# Fitting a nanobody to an F420-dependent oxidoreductase

A loop proline, lying between an alanine-rich helix and a short strand, marks this site on a bacterial coenzyme F420-dependent NADP oxidoreductase. Every structure and binding outcome described here is computed rather than measured.

Target sequence: MSCAIIGFGKIGQAFAKAFARSGIEVSVATTRDPESFASAAAAIGPTIIPKKMAEAVKADMVFLAVRFESHRDVAKALPTWKGKTIIDATNAYGGLCRVKDDATISRLR

Starting nanobody: QWQLVESGGGLVQAGGSLRLSCTASGFTGRIYSMGWYRQTAGNEREWVAFISDGGKIKYADSVKGRFTISRDNAKNTVYLQMNSLKPEDTAVYYCAALAYDPSDSDSPERYWGQGTPVTVSS

Modelled complex:
């Protein structure tokens, strides 16, 4: 099972650090070229792999660490999100769950 | 074509030392980090030591204080000085690099060497 983090702000980096402590490989993507944040990702640990958004969203489990305003940009990265597991990390990290209207930001069942 | 070439493995008595080296060549893009993993039979590769292009260094808890990673930037070469070796350090040691090679991939990838075996006898 492959994992990706979308977003590399405070929340995204906190998740990346947690994965790195456990030695778990995870891809990280933003709306920017991977080269623009690759050195920062490398500084977190060897299992944090910067990718283009189009590649990262192909993972089996996708953690959204972006504000709601950015969810539209992420939704456009694939023609369909059917069959994927999506976790809104902003709800989990902040301690309160927020229900999103976007079908691509769904509660896990 | 890119290469990661390890050397320095071998047989050593417990308490002894070995120095591994890994040279990266042929990458047409940038190398963001290099490091070492090890693998014992029947297990997944485990991370050992790592150094980023910015100089950040990290070690697995099991090797802290015994292993030292260093880098020669001019030669794209990393070294792993392994001191106070124990039988549980016996493994195949793999060089790994996080690098961008646009002739190979659209994004940075983790690349692997072929491995160098290390045996520590009791």
């Amino acid at each position: 099972m492959s994992c990706a983090i979308i977003g590399f702000g405070k929340i995204g980096q906190a998740f990346a650090k947690a994965f790195a402590r456990s030695g778990i490989e995870v891809s990280v993507a933003t709306t920017r070229d991977p080269e623009s944040f690759a050195s920062a990702a490398a500084a977190i640990g060897p299992t944090i792999i910067p990718k283009k958004m189009a590649e990262a969203v192909k993972a089996d489990m996708v953690f959204l660490a972006v504000r709601f305003e950015s969810h539209r940009d992420v939704a456009k990265a694939l023609p369909t999100w059917k069959g994927k597991t999506i976790i809104d990390a902003t709800n989990a990290y902040g301690g309160l769950c927020r229900v999103k209207d976007d079908a691509t930001i769904s509660r896990l069942r | 074509q890119w290469q990661l070439v390890e050397s320095g493995g071998g047989l050593v008595q417990a308490g002894g030392s070995l120095r591994l080296s890994c040279t990266a060549s042929g990458f047409t893009g940038r190398i963001y980090s290099m490091g070492w993993y090890r693998q014992t039979a029947g297990n997944e590769r485990e991370w050992v030591a790592f150094i980023s292009d910015g100089g950040k260094i990290k070690y697995a808890d099991s090797v802290k204080g015994r292993f030292t990673i260093s880098r020669d930037n001019a030669k794209n070469t990393v070294y792993l000085q392994m001191n106070s070796l124990k039988p549980e350090d016996t493994a195949v040691y793999y060089c790994a690099a996080l690098a961008y090679d646009p002739s190979d991939s659209d994004s940075p990838e983790r690349y692997w060497g072929q491995g160098t075996p290390v045996t520590v006898s009791s």

Numbering runs sequentially along each chain, without an antibody scheme. Target residues are labelled as such, and all others are the nanobody's. Each round mutates the incumbent, the best design so far.

## Round 1

In the starting design, Lys56 grazes target Ala43, Ser107 contacts target Lys51 and Lys52, and Arg110 forms a salt bridge with target Glu25 and a hydrogen bond to the target Pro46 backbone. What does K56L+S107Q+R110H do?

The variant is predicted to bind more weakly and has no reliable pose. Histidine, shorter than arginine and mostly neutral, may forfeit the salt bridge, though any of the mutations could contribute.

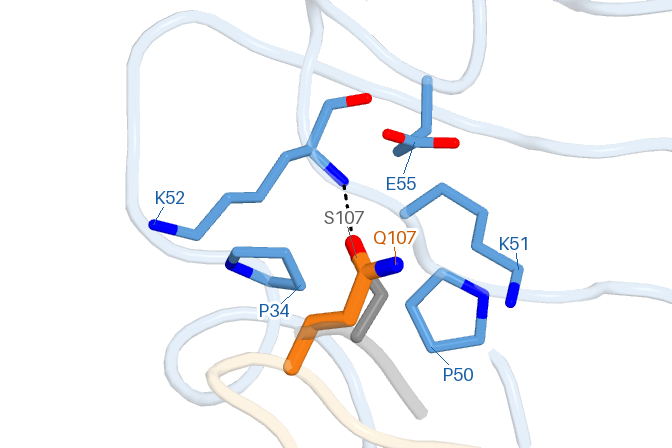
S107Q near target Lys51 and Lys52, with the old side chain gray, the new one orange and target residues blue. The close-ups each come from a single predicted structure, whose polar contacts are dashed; the discussion ignores those that don't recur across predictions.

## Round 2

Ser33 brushes target Ala42, Ser52 rests against it, and Leu98 in CDR3 lies on target strand residues Ile49 and Pro50. How does S33I+S52V+L98W fare?

It is predicted to bind far more weakly, and its placement is uncertain. Every side chain grows, so crowding is a plausible cause.

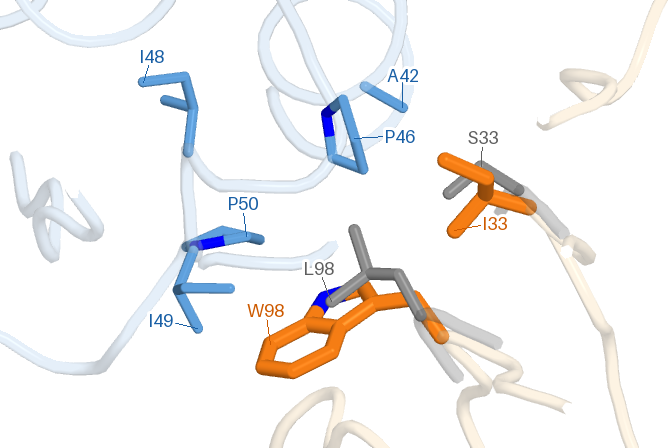
L98W and S33I near target Ala42, Ile49 and Pro50.

## Round 3

Ile57 has no lasting contact, Leu98 covers the target strand, and Ser107 hydrogen-bonds to the target Lys52 backbone. What follows from I57P+L98K+S107Y?

Predicted binding is much weaker, with no dependable complex. Lysine would bring charge onto a nonpolar patch, and proline might distort CDR2.

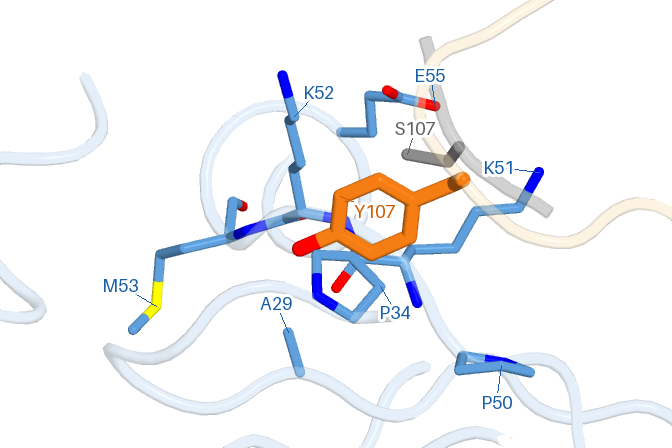
S107Y, overlaid on the earlier design's pose, near target Lys51, Lys52 and Glu55.

## Round 4

Lys58 hydrogen-bonds to the target Ile44 backbone, while Leu98 and Ser107 line the target from Ile49 to Lys52. Does K58I+L98T+S107Y help or hurt?

This variant is predicted to bind far more weakly and cannot be placed reliably. Threonine may cover the strand poorly, or tyrosine may be too bulky.

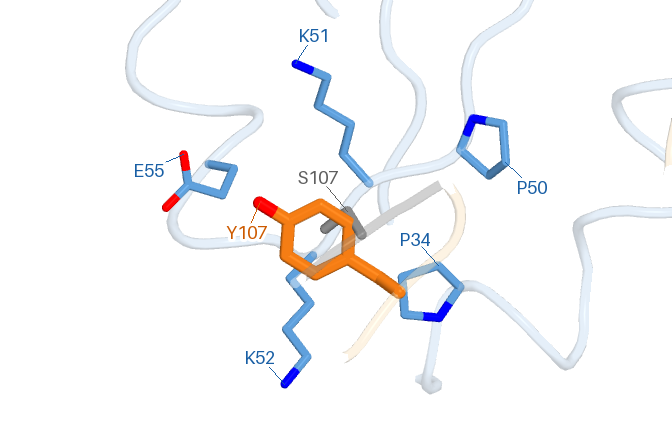
S107Y near target Pro50, Lys51 and Lys52.

## Round 5

Arg30 skims target Ser39, Asp53 hydrogen-bonds to it, and Asp106 just reaches target Lys52. What comes of R30E+D53P+D106E?

Predicted binding is about the same, so the incumbent stays. Pro53 loses the hydrogen bond, Glu106 approaches the like charge of target Glu55, and Leu98 replaces Phe50 and Ser52 against target Ala42. The Asp53 bond appears dispensable.

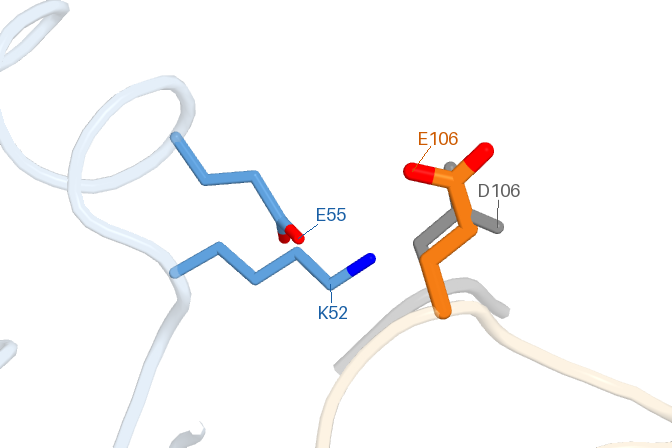
D106E beside target Lys52 and Glu55.

## Round 6

With Leu98 against target Ile49 and Pro50, and Ser107 against target Lys51, what is the effect of L98W+S107D?

The pair is predicted to bind much more weakly, without a credible pose. Every variant replacing Leu98 has fallen sharply, suggesting that leucine fits the strand closely, although it is never mutated alone.

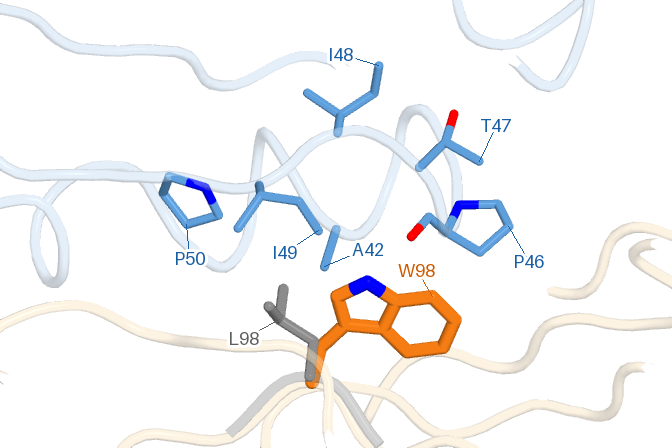
L98W, overlaid on the earlier design's pose, near target Ile49 and Pro50.

## Round 7

Ser52 in CDR2 sits on target Ala42, and Asp106 in CDR3 grazes target Lys52. How does S52T+D106I compare?

It is predicted to bind more tightly and becomes the incumbent. Thr52 stays on target Ala42 as Phe50 leaves it, Ile106 leans on target Lys52 and Glu55, and Lys56 gains a hydrogen bond to the target Ala43 backbone. Threonine's extra methyl may suit the alanine-rich helix, but either mutation could be responsible.

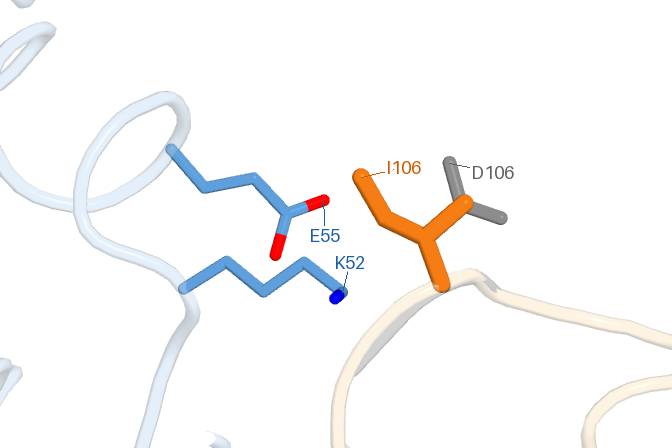
D106I beside target Lys52 and Glu55.

## Round 8

Phe50 covers target loop residues Gly45 and Pro46, and Arg110 pairs with target Glu25. What happens with F50Y+R110H?

The design is predicted to bind far more weakly. Both new side chains hydrogen-bond to the target backbone and lie against the loop, but the salt bridge disappears and framework Trp47 leaves target Pro46. The new contacts apparently cannot repay those losses.

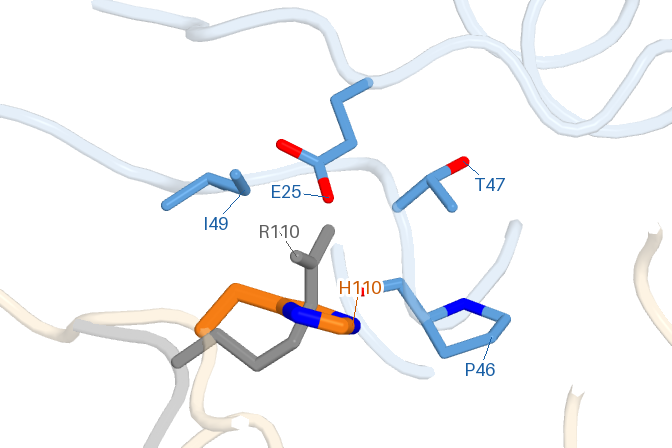
R110H near target Glu25, Pro46 and Thr47.

## Round 9

Asp53 now only brushes target Ser39, while Ile106 meets target Lys52 and Glu55. Where does D53F+I106P lead?

Predicted binding is essentially unchanged, and the incumbent remains. Phe53 finds no steady partner, and Pro106 keeps contact with target Lys52. Both positions seem tolerant.

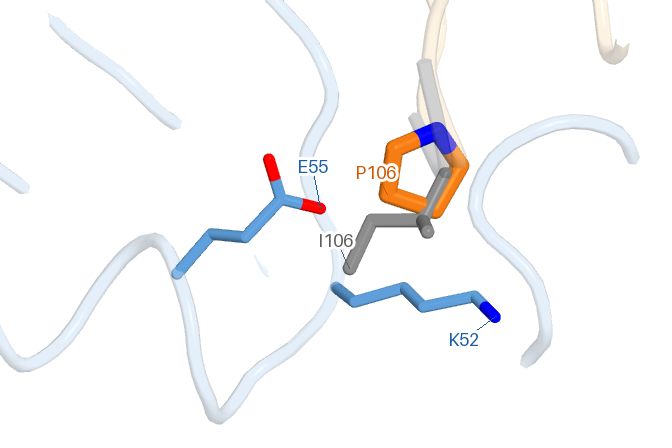
I106P beside target Lys52 and Glu55.

## Round 10

Lys58 bonds to the target Ile44 backbone, Ser107 contacts target Lys51, Lys52 and Glu55, and Pro108 rests on target Pro34 and Pro50. What does K58L+S107D+P108I bring?

The result is predicted to bind more tightly and takes over as incumbent. Leu58 skims the target helix end, and Asp107 lies against target Lys51 and Lys52. Ile108 keeps proline's contacts, including a backbone hydrogen bond to target Lys51, and adds target Glu35. An acid beside lysines and fuller nonpolar packing may both help.

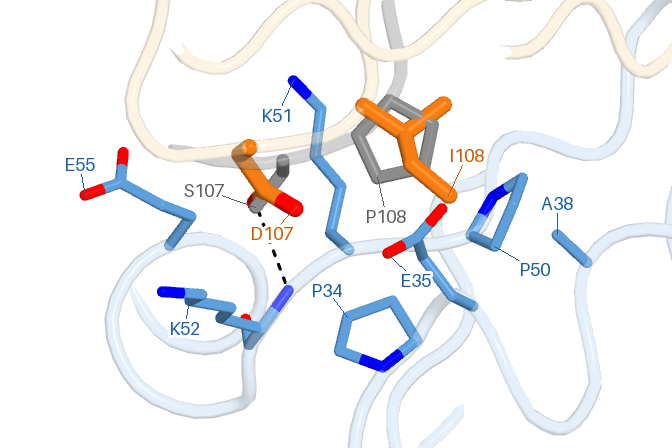
P108I and S107D near target Pro34, Pro50, Lys51 and Lys52.

## Round 11

Tyr32 and Tyr100 both lie against target helix residue Glu35, and Tyr32 also hydrogen-bonds to it and touches target Ala38. How does Y32K+Y100N perform?

It is predicted to bind much more weakly, with no trustworthy pose. Lysine could pair with the glutamate, but that probably cannot replace the rings' broad surfaces.

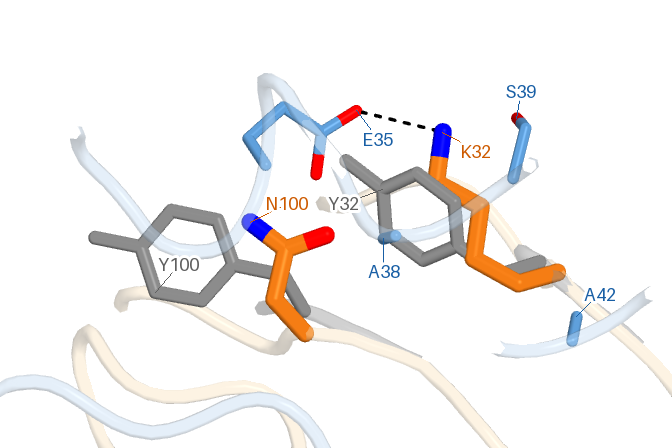
Y32K and Y100N near target Glu35 and Ala38.

## Round 12

Phe50 sits on target Pro46, and Glu109 forms a salt bridge with target Lys51. What should be expected of F50Y+E109D?

Conservative as it looks, the variant is predicted to bind far more weakly. Tyr50 gains a hydrogen bond to the target Ala42 backbone, while Asp109 scarcely reaches the lysine. The shorter acid is a likely culprit, though Tyr50 also features in round 8's decline.

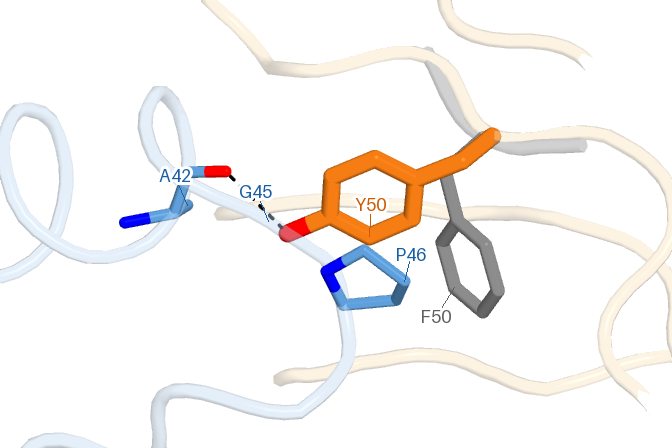
F50Y near target Ala42, Gly45 and Pro46.

## Round 13

Ser33 grazes target Ala42, and Leu58 lightly touches the target from Ala42 to Pro46. What does S33G+L58V change?

The trimmed design is predicted to bind more weakly. Gly33 makes no steady contact, Val58 still skims the target, and Lys56 loses its bond to target Ala43, although Thr52 and Leu98 gain helix contacts. Smaller side chains may let the loops shift unfavorably.

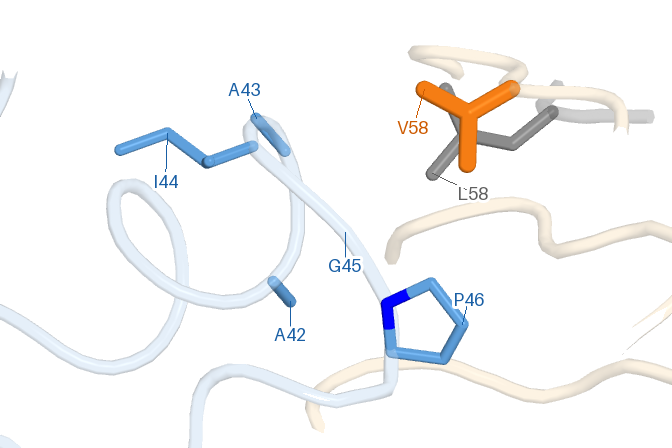
L58V near target Ala43, Ile44 and Gly45.

## Round 14

Asp53 hydrogen-bonds to target Ser39 in this incumbent, and Glu109 pairs with target Lys51. How does D53P+E109F turn out?

Modelled binding is far weaker. Both interactions vanish, as do hydrogen bonds from Lys56 and Ile106. Since round 5 tolerates D53P, suspicion falls on the lost salt bridge.

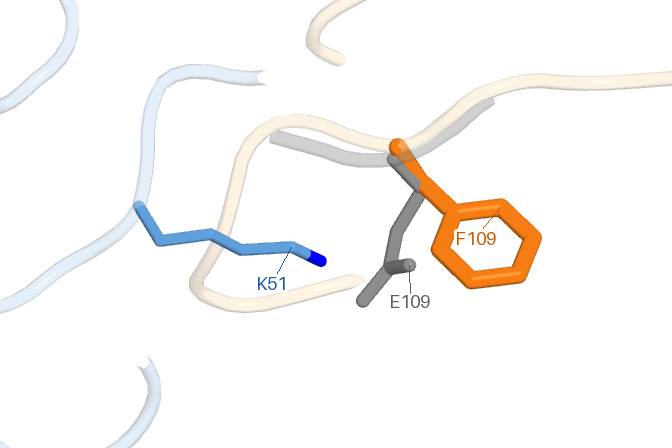
E109F beside target Lys51.

## Round 15

Asp104 has no regular partner, and Ile106 bonds through its backbone to target Lys52. What results from D104Y+I106D?

This design is predicted to bind more tightly and becomes the incumbent. Tyr104 makes no steady contact, and the restored Asp106 keeps the backbone bond. Arg30 and Tyr32 engage target Ser39, while Tyr32 and Ile108 leave target Glu35. These contacts do not clearly explain the gain.

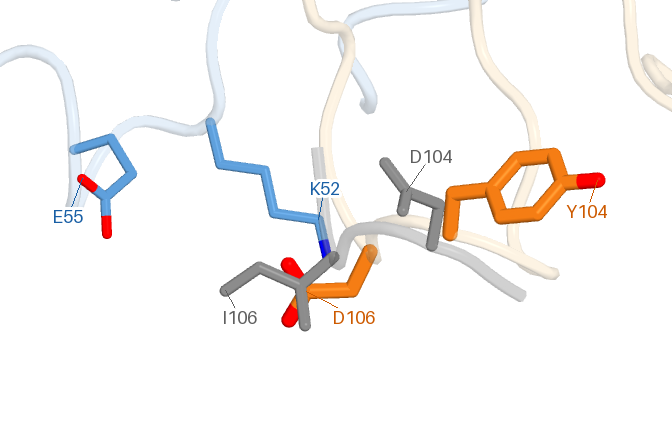
I106D and D104Y with target Lys52 and Glu55.

## Round 16

Tyr32 rests on target Ala38 and Ser39, Tyr100 meets target Glu35, and Arg110 pairs with target Glu25. What is the verdict on Y32V+Y100F+R110Y?

It is predicted to bind far more weakly, and no convincing pose emerges. Reduced helix coverage and the missing positive charge could each contribute.

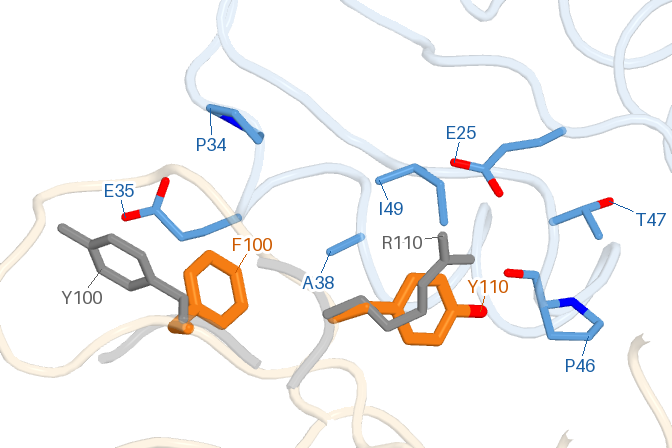
R110Y and Y100F, overlaid on the earlier design's pose, near target Glu25 and Glu35.

## Round 17

Phe50, Lys56 and Tyr100 contact target Pro46, Ala43 and Glu35, respectively. How does the design respond to F50D+K56L+Y100R?

Predicted binding weakens greatly, leaving the pose unresolved. Trading aromatic rings for charges probably costs packing, and leucine cannot make lysine's side-chain hydrogen bond.

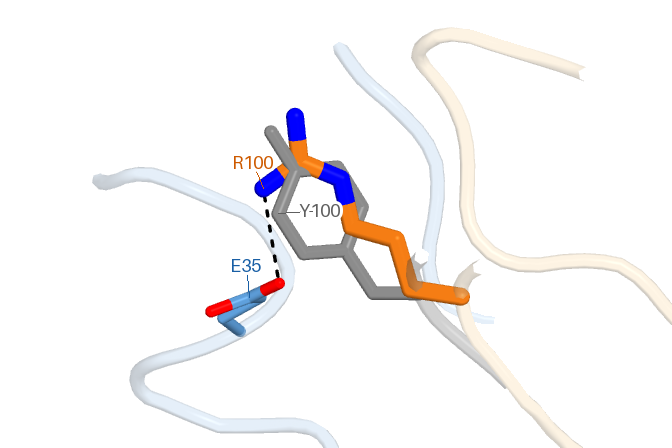
Y100R beside target Glu35.

## Round 18

Tyr100 leans on target Glu35, and Glu109 bridges to target Lys51. What does Y100F+E109P do?

The variant is predicted to bind much more weakly. Phe100 keeps its contact, but Pro109 loses the salt bridge, and Asp106 and Asp107 lose their hydrogen bonds to target Lys52. Besides removing the charge, proline may bend CDR3.

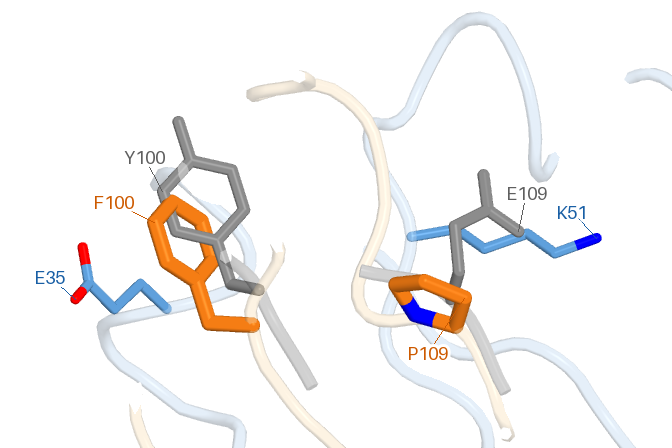
Y100F and E109P with target Glu35 and Lys51.

## What this target wants

The best design comes from round 15. It carries S52T+K58L+D104Y+S107D+P108I and is predicted to bind far more tightly than the start.

Final nanobody: QWQLVESGGGLVQAGGSLRLSCTASGFTGRIYSMGWYRQTAGNEREWVAFITDGGKILYADSVKGRFTISRDNAKNTVYLQMNSLKPEDTAVYYCAALAYDPSYSDDIERYWGQGTPVTVSS

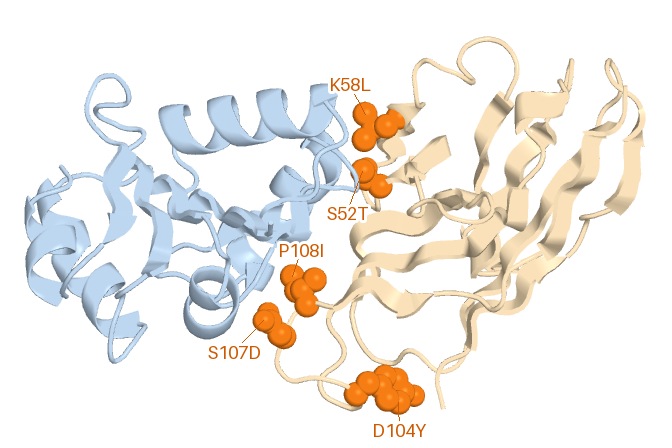
The final complex, with the target pale blue, the binder pale orange and side chains that differ from the start as orange spheres.

The predictions favor a CDR3 anchored by long, charged side chains: Glu109 facing target Lys51 and Arg110 facing target Glu25. They also favor aliphatic Leu98 and Ile108 around target Pro50, Asp107 beside the target lysines, and small Thr52 on target Ala42. Aromatic rings complete the surface, with Trp47 and Phe50 on target Pro46, and Tyr32 and Tyr100 on the target helix. Because mutations always come in groups, each preference is an inference.

Positions 53 and 106 appear open to variation. The predictions discourage shortening or neutralizing the salt-bridge partners, putting bulky or polar residues at 98, adding a hydroxyl to Phe50, and stripping rings from the helix contact.